Scientist: What surface does this antibody Fv cover on its target, an Spx/MgsR family transcriptional regulator from Bacillota?

The target sequence is MKLICYKRCSTCKGVEKILDEKNISYELRDIKDENPTREELKAWHEKSGYDIKRFFNTSGKIYREENLKDKLKDMSLEEKYDLLATDGMIVKRPILFTDDDKILVGPDVKKYLESL

The starting design is VH: QITLKESGPTLVKPTQTLTLTCTVSGFSLTRYLVNWIRQPPGKALEWLGVILSAGLKFYNAAFMSRLTITKDNSKNQVVLTMNNMDPVDTATYYCARTDPNRRIRGMEYWGQGTLVTVSS VL: DIQMTQSPSSLSASVGDRVTITCKASQDIDSNLAWYQQKPGKAPKLLIYDASKRFTGVPDRFSGSGYGTDFTFTISSLQPEDIATYFCQQYGPSRQTFGQGTKLEIK

Modelled complex:
């Protein structure tokens, strides 16, 4: 499996603990150091079936300070990919890529792993 | 080879509108971001704004009431328009590229700059 | 807005010296900080991005460190060609701020 997390995020540490306790092999990618590209975000969004808002870290500092809640209303889908690619801290984490080619974001990651 | 070049008037009268063009080569405006920055003589750099790959724009709050950034991807051009120029706006104006991917987050390539003087 | 304060504003050092410049952010910017070199009449050149990563072609005597609000730029052994003004910059998606600069001279 592949997991995208932020190393200082408590939710991400909880997911890593579940993977370790279940002896599941995974690659770890830091969302800050190796932020998602525009091309990746577009591909992930299209494959996941999620609404694009699920990819935004709505509880995050940037989201609040930049007033993204209101600004997103006026953005096209392509502009939303642009914005997500500017800083990994805008992107919702964790993101899990399962062995059967599913993409899970946020709370759905823990729910999935607990079901194994 | 990656290049950016600023062009436009070097002298503007107070209250007039400044229009500067950044012409880019060696990369696509659909892939990279372009910033505008200025530097008054002997002073710090001031970020003016950025235009993103899909045309999303952000401006420095201090300038946003009189600042417009546009682009034409097919002409490889990014245009800065600044209304109501004042002598305090005398500066060297730069455009600079940002790669939004995870390897490079600063302004990696800059134009040579163009000095714009605002006086009667 | 995020303010960036550099120290010192000017600095004199000898060839071979270790030079240290600091930059302080008015709020937490994680590692979203770059360092630039600017010679008179020239555009800035990117040296360091992401607080500590050297840009392509930058000599390894240039380094950066820090996280949060306090950042350090170091030249391990000053060379004559390093005479310049050095700027820090915080970068975010919609707000970017430069420090006031540090003028570096040779004694």
């Amino acid at each position: 499996m592949k997991l995208i997390c932020y190393k200082r995020c408590s939710t991400c540490k909880g997911v890593e603990k579940i993977l370790d306790e279940k002896n599941i092999s995974y690659e770890l990618r830091d969302i800050k150091d190796e932020n998602p590209t525009r091309e990746e975000l577009k591909a992930w969004h299209e494959k996941s079936g999620y609404d694009i808002k699920r990819f935004f870290n709505t509880s995050g500092k940037i989201y609040r300070e930049e007033n993204l809640k209101d600004k997103l209303k006026d953005m096209s889908l392509e502009e939303k990919y642009d914005l997500l690619a500017t800083d990994g801290m805008i992107v919702k984490r964790p993101i899990l890529f399962t062995d059967d080619d599913k993409i899970l974001v946020g709370p759905d990651v823990k729910k999935y792993l607990e079901s194994l | 080879q990656i290049t950016l070049k600023e062009s436009g008037p070097t002298l503007v009268k107070p209250t007039q509108t400044l229009t500067l063009t950044c012409t880019v080569s060696g990369f696509s405006l659909t892939r990279y971001l372009v910033n505008w920055i200025r530097q008054p003589p002997g002073k710090a750099l001031e970020w003016l704004g950025v235009i993103l790959s899909a045309g999303l724009k952000f401006y420095n709050a201090a300038f946003m009431s009189r600042l417009t950034i546009t682009k034409d991807n097919s002409k490889n051009q990014v245009v800065l328009t600044m209304n109501n120029m004042d002598p305090v706006d005398t500066a060297t104006y730069y455009c600079a590229r940002t790669d939004p991917n995870r390897r490079i987050r600063g302004m990696e390539y800059w134009g040579q700059g163009t000095l714009v003087t605002v006086s009667s | 807005d995020i303010q960036m304060t550099q120290s010192p504003s000017s600095l004199s050092a000898s060839v071979g010296d270790r030079v240290t410049i600091t930059c302080k952010a008015s709020q937490d910017i994680d590692s979203n900080l770059a360092w630039y070199q600017q010679k008179p009449g020239k555009a800035p050149k990117l040296l360091i991005y992401d607080a500590s990563k050297r840009f392509t072609g930058v000599p390894d005597r240039f380094s950066g460190s820090g996280y949060g609000t306090d950042f350090t730029f170091t030249i391990s052994s000053l060379q004559p060609e390093d005479i310049a003004t050095y700027f820090c910059q915080q970068y975010g998606p919609s707000r970017q701020t430069f420090g006031q600069g540090t003028k570096l001279e040779i004694k």

Colleague: Mostly helices and adjoining loops, where acidic residues such as Glu65, Glu66 and Asp82 accompany hydrophobic Met75, Leu83 and Ile90. Numbering is sequential along each chain; binder residues are marked VH or VL, and the rest are the target's. Every structure and binding outcome here is computed rather than measured.

Scientist: The first round changes VL asparagine 32 to aspartate. The asparagine hydrogen-bonds to Lys32. What happens?

Colleague: It ranks about the same, so the start remains the running best. Aspartate forms a salt bridge with Lys32, but repulsion from nearby Asp87 may cancel the benefit.

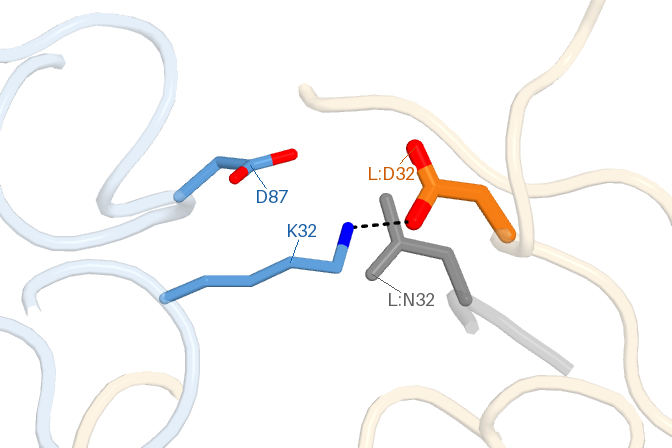
VL asparagine 32 to aspartate, with the old side chain gray, the new one orange, and target Lys32 and Asp87 blue. Only one of the repeated predictions is pictured each time, with dashes for its possible hydrogen bonds; only those that persist from model to model count as bonds in the text.

Scientist: And that mutation together with VH arginine 105 to lysine? The arginine hydrogen-bonds to the Thr86 backbone.

Colleague: Predicted binding hardly changes, and neither is kept. The aspartate behaves as before, while lysine only grazes Asn35 and Thr86, suggesting the arginine's bond is dispensable.

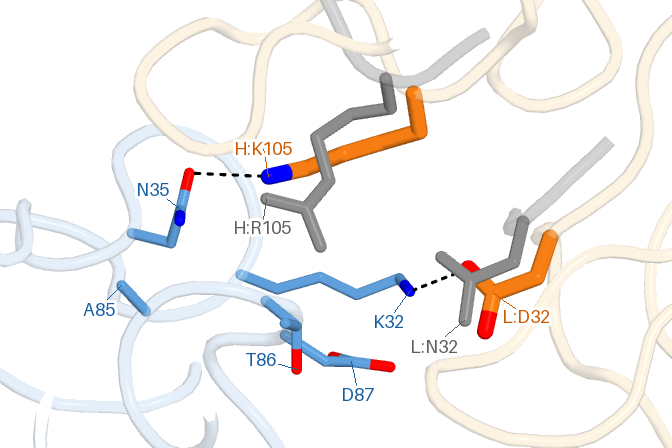
VH arginine 105 to lysine and VL asparagine 32 to aspartate, with Lys32, Asn35, Thr86 and Asp87.

Scientist: What about VL proline 93 to leucine? The proline rests against Ile90.

Colleague: That is predicted to bind better and becomes the running best. Leucine lies against Glu66, Leu83 and Thr86, so its longer, branched side chain probably covers this partly hydrophobic patch more fully.

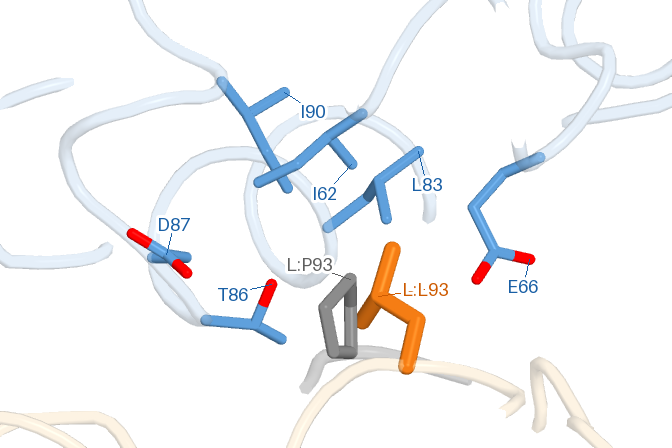
VL proline 93 to leucine, with Glu66, Leu83, Thr86 and Ile90.

Scientist: Then VL leucine 93 to arginine, replacing the side chain on Glu66, Leu83 and Thr86?

Colleague: It ranks lower, so leucine stays. Arginine keeps touching Glu66 and forms a salt bridge with Glu65, while VL Asp28 trades its backbone bond to Lys61 for a salt bridge. These charge pairs apparently cannot replace the packing on Leu83 and Thr86.

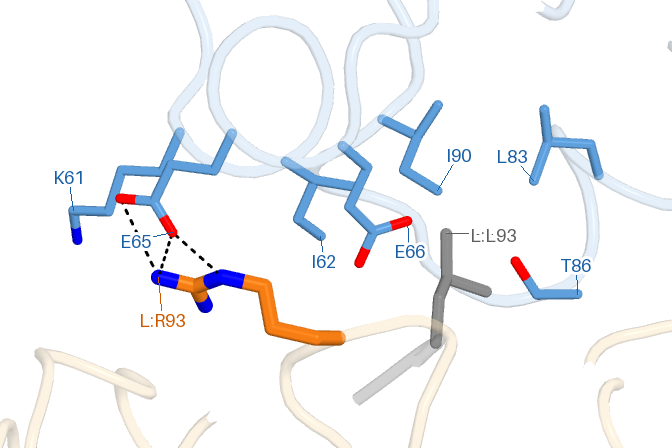
VL leucine 93 to arginine, with Glu65, Glu66, Leu83 and Thr86.

Scientist: How does VL asparagine 32 to tyrosine fare, at the position bonded to Lys32?

Colleague: It ranks level with the running best and is dropped. Tyrosine leans on Asp87 and hydrogen-bonds to it, but VH Arg103 loses its contacts with Asp33 and Glu34, perhaps an even trade.

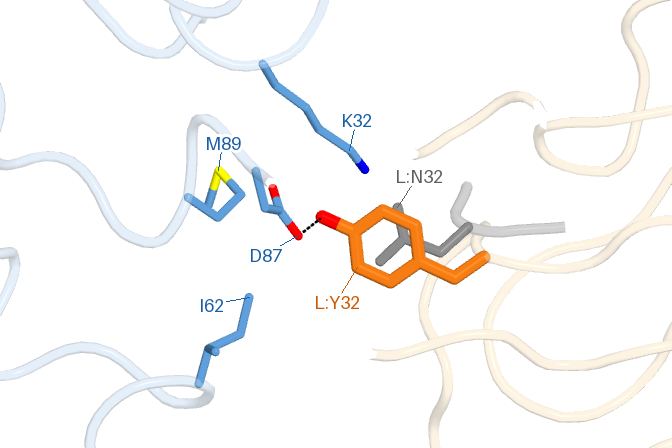
VL asparagine 32 to tyrosine, with Lys32 and Asp87.

Scientist: Next come VH arginine 31 to asparagine and VH serine 53 to proline. The old residues only brush Glu39 and Asp82, respectively.

Colleague: The pair ranks higher, and both carry forward. Proline sits against Asp82, while asparagine has no lasting target contact. Proline may also stiffen its loop, but neither mutation appears alone, so the credit cannot be assigned.

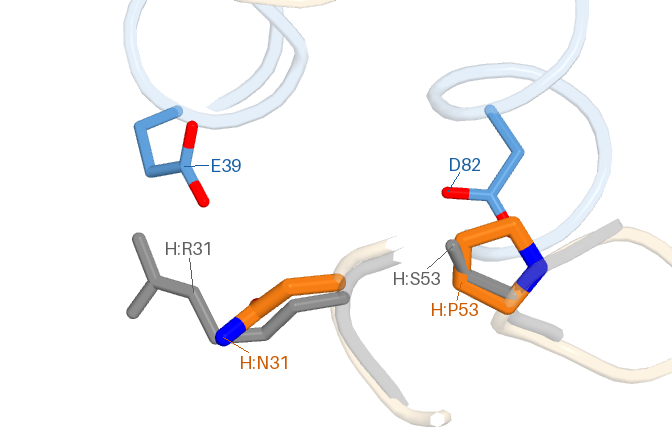
VH arginine 31 to asparagine and VH serine 53 to proline, with Glu39 and Asp82.

Scientist: What of VH arginine 103 to histidine? The arginine touches Asp33 and Glu34 and bonds to the Asp33 backbone, near the similarly charged Arg29.

Colleague: The ranking barely moves, and arginine stays. Histidine contacts Glu34 and Asn35, hydrogen-bonding to the latter's side chain and backbone. One set of polar contacts seems as useful as the other.

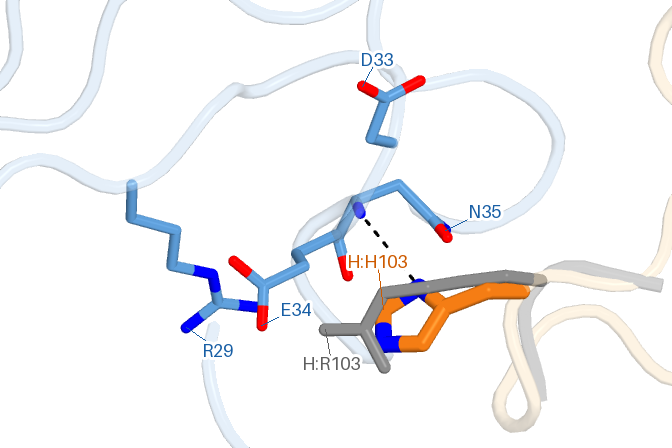
VH arginine 103 to histidine, with Arg29, Asp33, Glu34 and Asn35.

Scientist: And VL aspartate 28 to tyrosine, where the binder's backbone hydrogen-bonds to Lys61?

Colleague: It is predicted to bind about as well and is not adopted. Tyrosine keeps the same bond, presumably because a backbone contact asks little of the side chain.

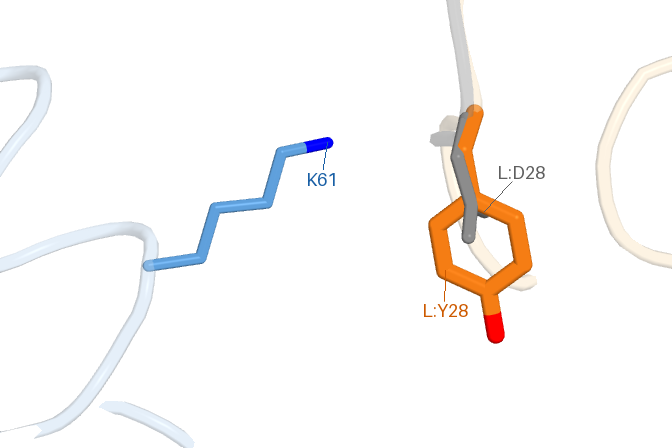
VL aspartate 28 to tyrosine, with Lys61.

Scientist: How about VL serine 94 to arginine? Both the serine's backbone and its hydroxyl hydrogen-bond to Glu66.

Colleague: That is predicted to bind far worse, so serine remains. Arginine lies against Glu66 and forms a salt bridge, but serine's hydrogen bonds are gone. The site probably needs a small residue's close fit more than an opposite charge.

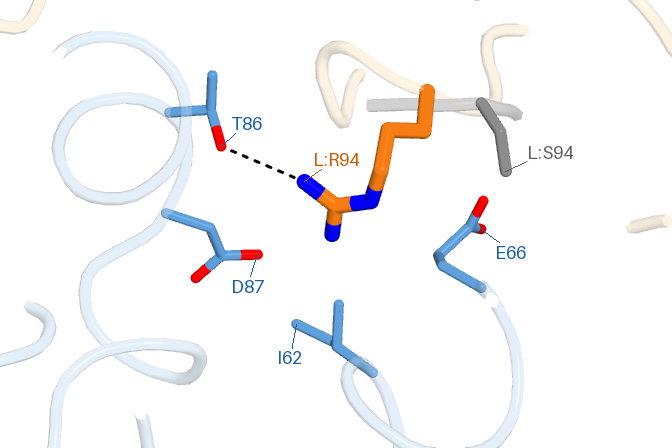
VL serine 94 to arginine, with Ile62, Glu66, Thr86 and Asp87, and the old binder laid onto the new pose.

Scientist: Another round combines VH arginine 103 to glutamine with VL leucine 93 to tyrosine. The arginine contacts Asp33 and Glu34; the leucine, Glu66, Leu83 and Thr86.

Colleague: Together they rank lower, and neither is kept. Glutamine only skims Lys32 and Asn35, and tyrosine lies against Lys61 and Glu65. VH gains some packing elsewhere, but VH Arg105 loses its Thr86 bond. Losing leucine's patch is a plausible cause, as with arginine there, though this round cannot separate the mutations.

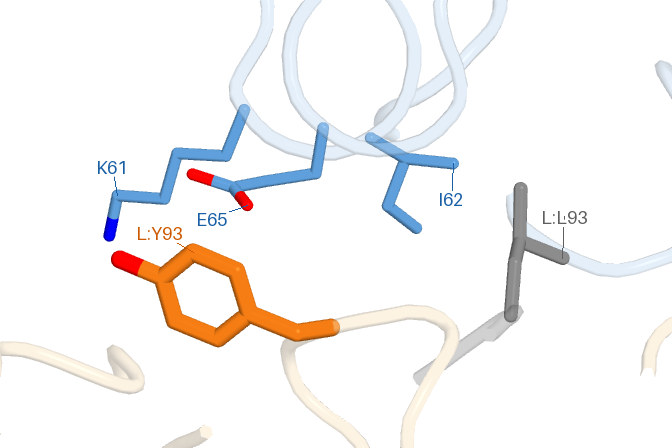
VL leucine 93 to tyrosine, with Lys61, Ile62 and Glu65, and the old binder laid onto the new pose.

Scientist: What does VH arginine 103 to phenylalanine do, given those Asp33 and Glu34 contacts?

Colleague: Predicted binding is much the same, leaving the running best in place. The ring scarcely reaches Asp33 and Asn35. Arginine's contacts may be worth little overall, possibly offset by repulsion from Arg29.

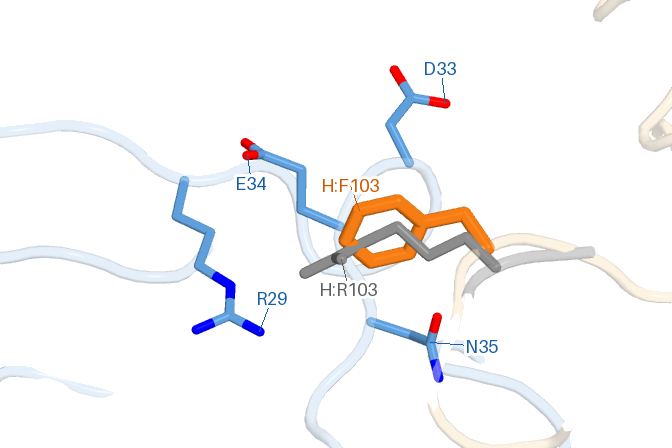
VH arginine 103 to phenylalanine, with Arg29, Asp33, Glu34 and Asn35.

Scientist: And VH arginine 105 to methionine, at the position bonded to the Thr86 backbone?

Colleague: It ranks about equally, so arginine is retained. Methionine rests on Thr86 without the hydrogen bond. As with lysine, that bond appears optional.

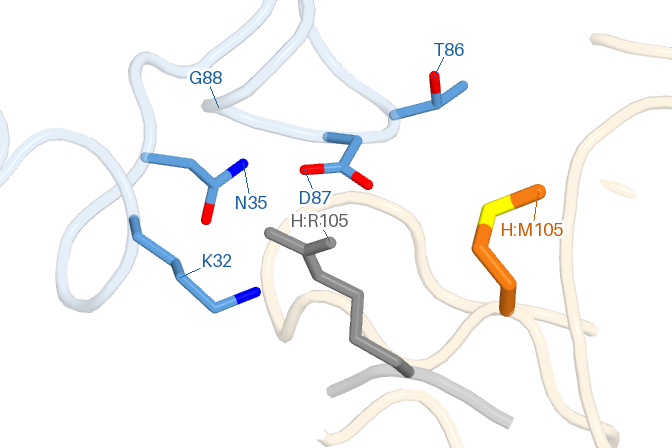
VH arginine 105 to methionine, with Lys32, Asn35 and Thr86.

Scientist: Now take VL glutamine 27 to aspartate with VL aspartate 28 to tryptophan. The glutamine grazes Lys61 and Glu65, and VL Asp28 has its backbone bond to Lys61.

Colleague: There is no clear change in rank, and both are dropped. Tryptophan preserves the backbone bond. The new aspartate sits near negatively charged Glu65, with no evident penalty in this pairing.

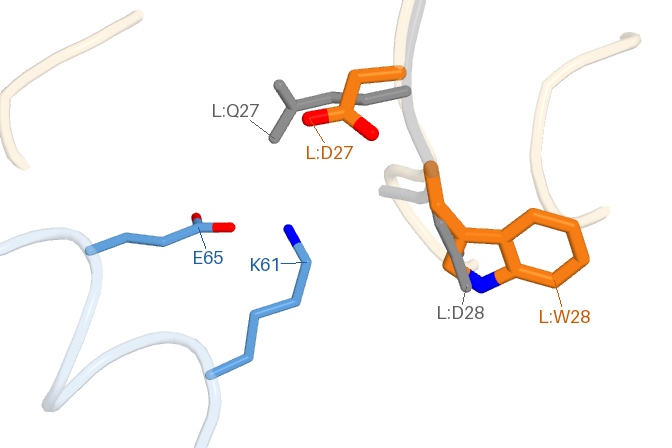
VL glutamine 27 to aspartate and VL aspartate 28 to tryptophan, with Lys61 and Glu65.

Scientist: What about VH proline 100 to asparagine? The proline makes only glancing contact with Asn35 and Ala85.

Colleague: This ranks higher and becomes the running best. Asparagine merely brushes Ala85 and Thr86, so its own contacts don't explain the result. VL Asn32 gains a hydrogen bond to Asp87, perhaps because replacing proline lets the loops settle differently.

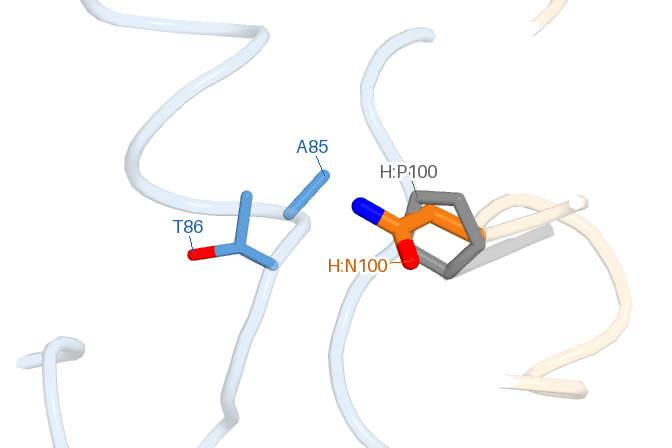
VH proline 100 to asparagine, with Ala85 and Thr86.

Scientist: And VH leucine 56 to tryptophan with VL lysine 53 to asparagine? The leucine lies on Met75, Glu79 and Leu83, while the lysine hardly reaches Asp33.

Colleague: The pair is predicted to bind about as well, and neither carries forward. Tryptophan spreads over Lys71, Asp74, Met75 and Glu79, its backbone bonding to Glu79, and asparagine makes no stable contact. Tryptophan leaves Leu83, however, and VH Arg103 loses contacts with Glu34 and Asn35, which may offset the wider coverage.

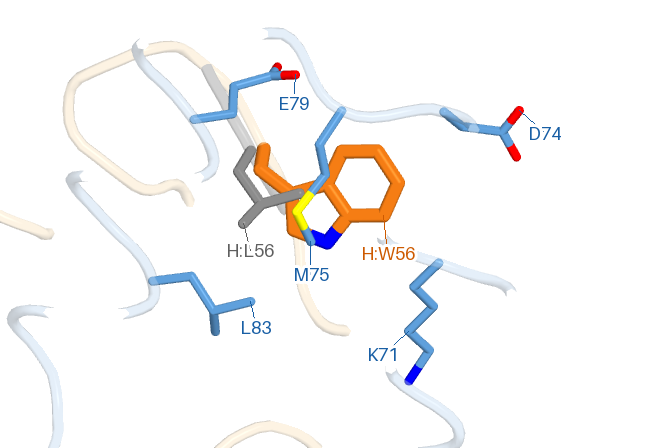
VH leucine 56 to tryptophan, with Lys71, Asp74, Met75, Glu79 and Leu83.

Scientist: Which design is best overall?

Colleague: The one combining VL proline 93 to leucine, VH arginine 31 to asparagine, VH serine 53 to proline and VH proline 100 to asparagine. It is predicted to bind far better than the start, with a confidently modelled interface.

Its sequence is VH: QITLKESGPTLVKPTQTLTLTCTVSGFSLTNYLVNWIRQPPGKALEWLGVILPAGLKFYNAAFMSRLTITKDNSKNQVVLTMNNMDPVDTATYYCARTDNNRRIRGMEYWGQGTLVTVSS VL: DIQMTQSPSSLSASVGDRVTITCKASQDIDSNLAWYQQKPGKAPKLLIYDASKRFTGVPDRFSGSGYGTDFTFTISSLQPEDIATYFCQQYGLSRQTFGQGTKLEIK

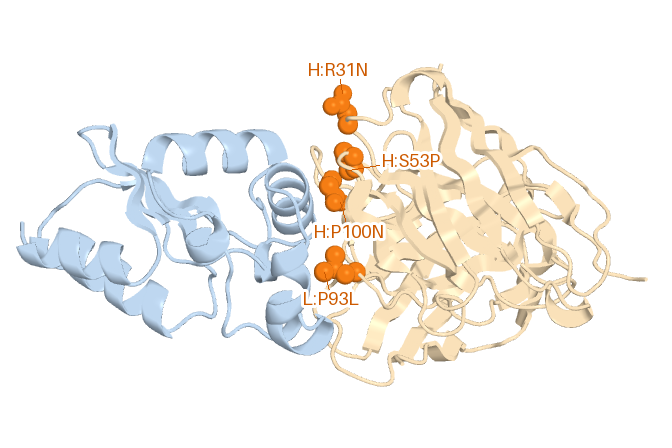
The whole final complex, with the target pale blue, the binder pale orange, and side chains that differ from the start as orange spheres.

Scientist: So what does this target want from a binder?

Colleague: The predictions favor an aliphatic side chain like VL Leu93 against Leu83 and Thr86, and a small hydrogen-bonding one like VL Ser94 at Glu66. They also favor asparagine over proline at VH 100, and VH Pro53 against Asp82, at least alongside VH Asn31.

In the favored model, hydrophobic VH Leu52, VH Ala54, VH Leu56 and VH Phe58 cover the stretch from Met75 to Leu83, and VL Arg95 pairs with Glu65, though no variant isolates their contributions. VL positions 28 and 32 and VH positions 103 and 105 tolerate quite different side chains, without predicted gain.

What the predictions disfavor is arginine at VL 93 or 94, and possibly tyrosine at VL 93. Acidic as this surface is, they argue against giving up close packing or well-placed hydrogen bonds there for a salt bridge.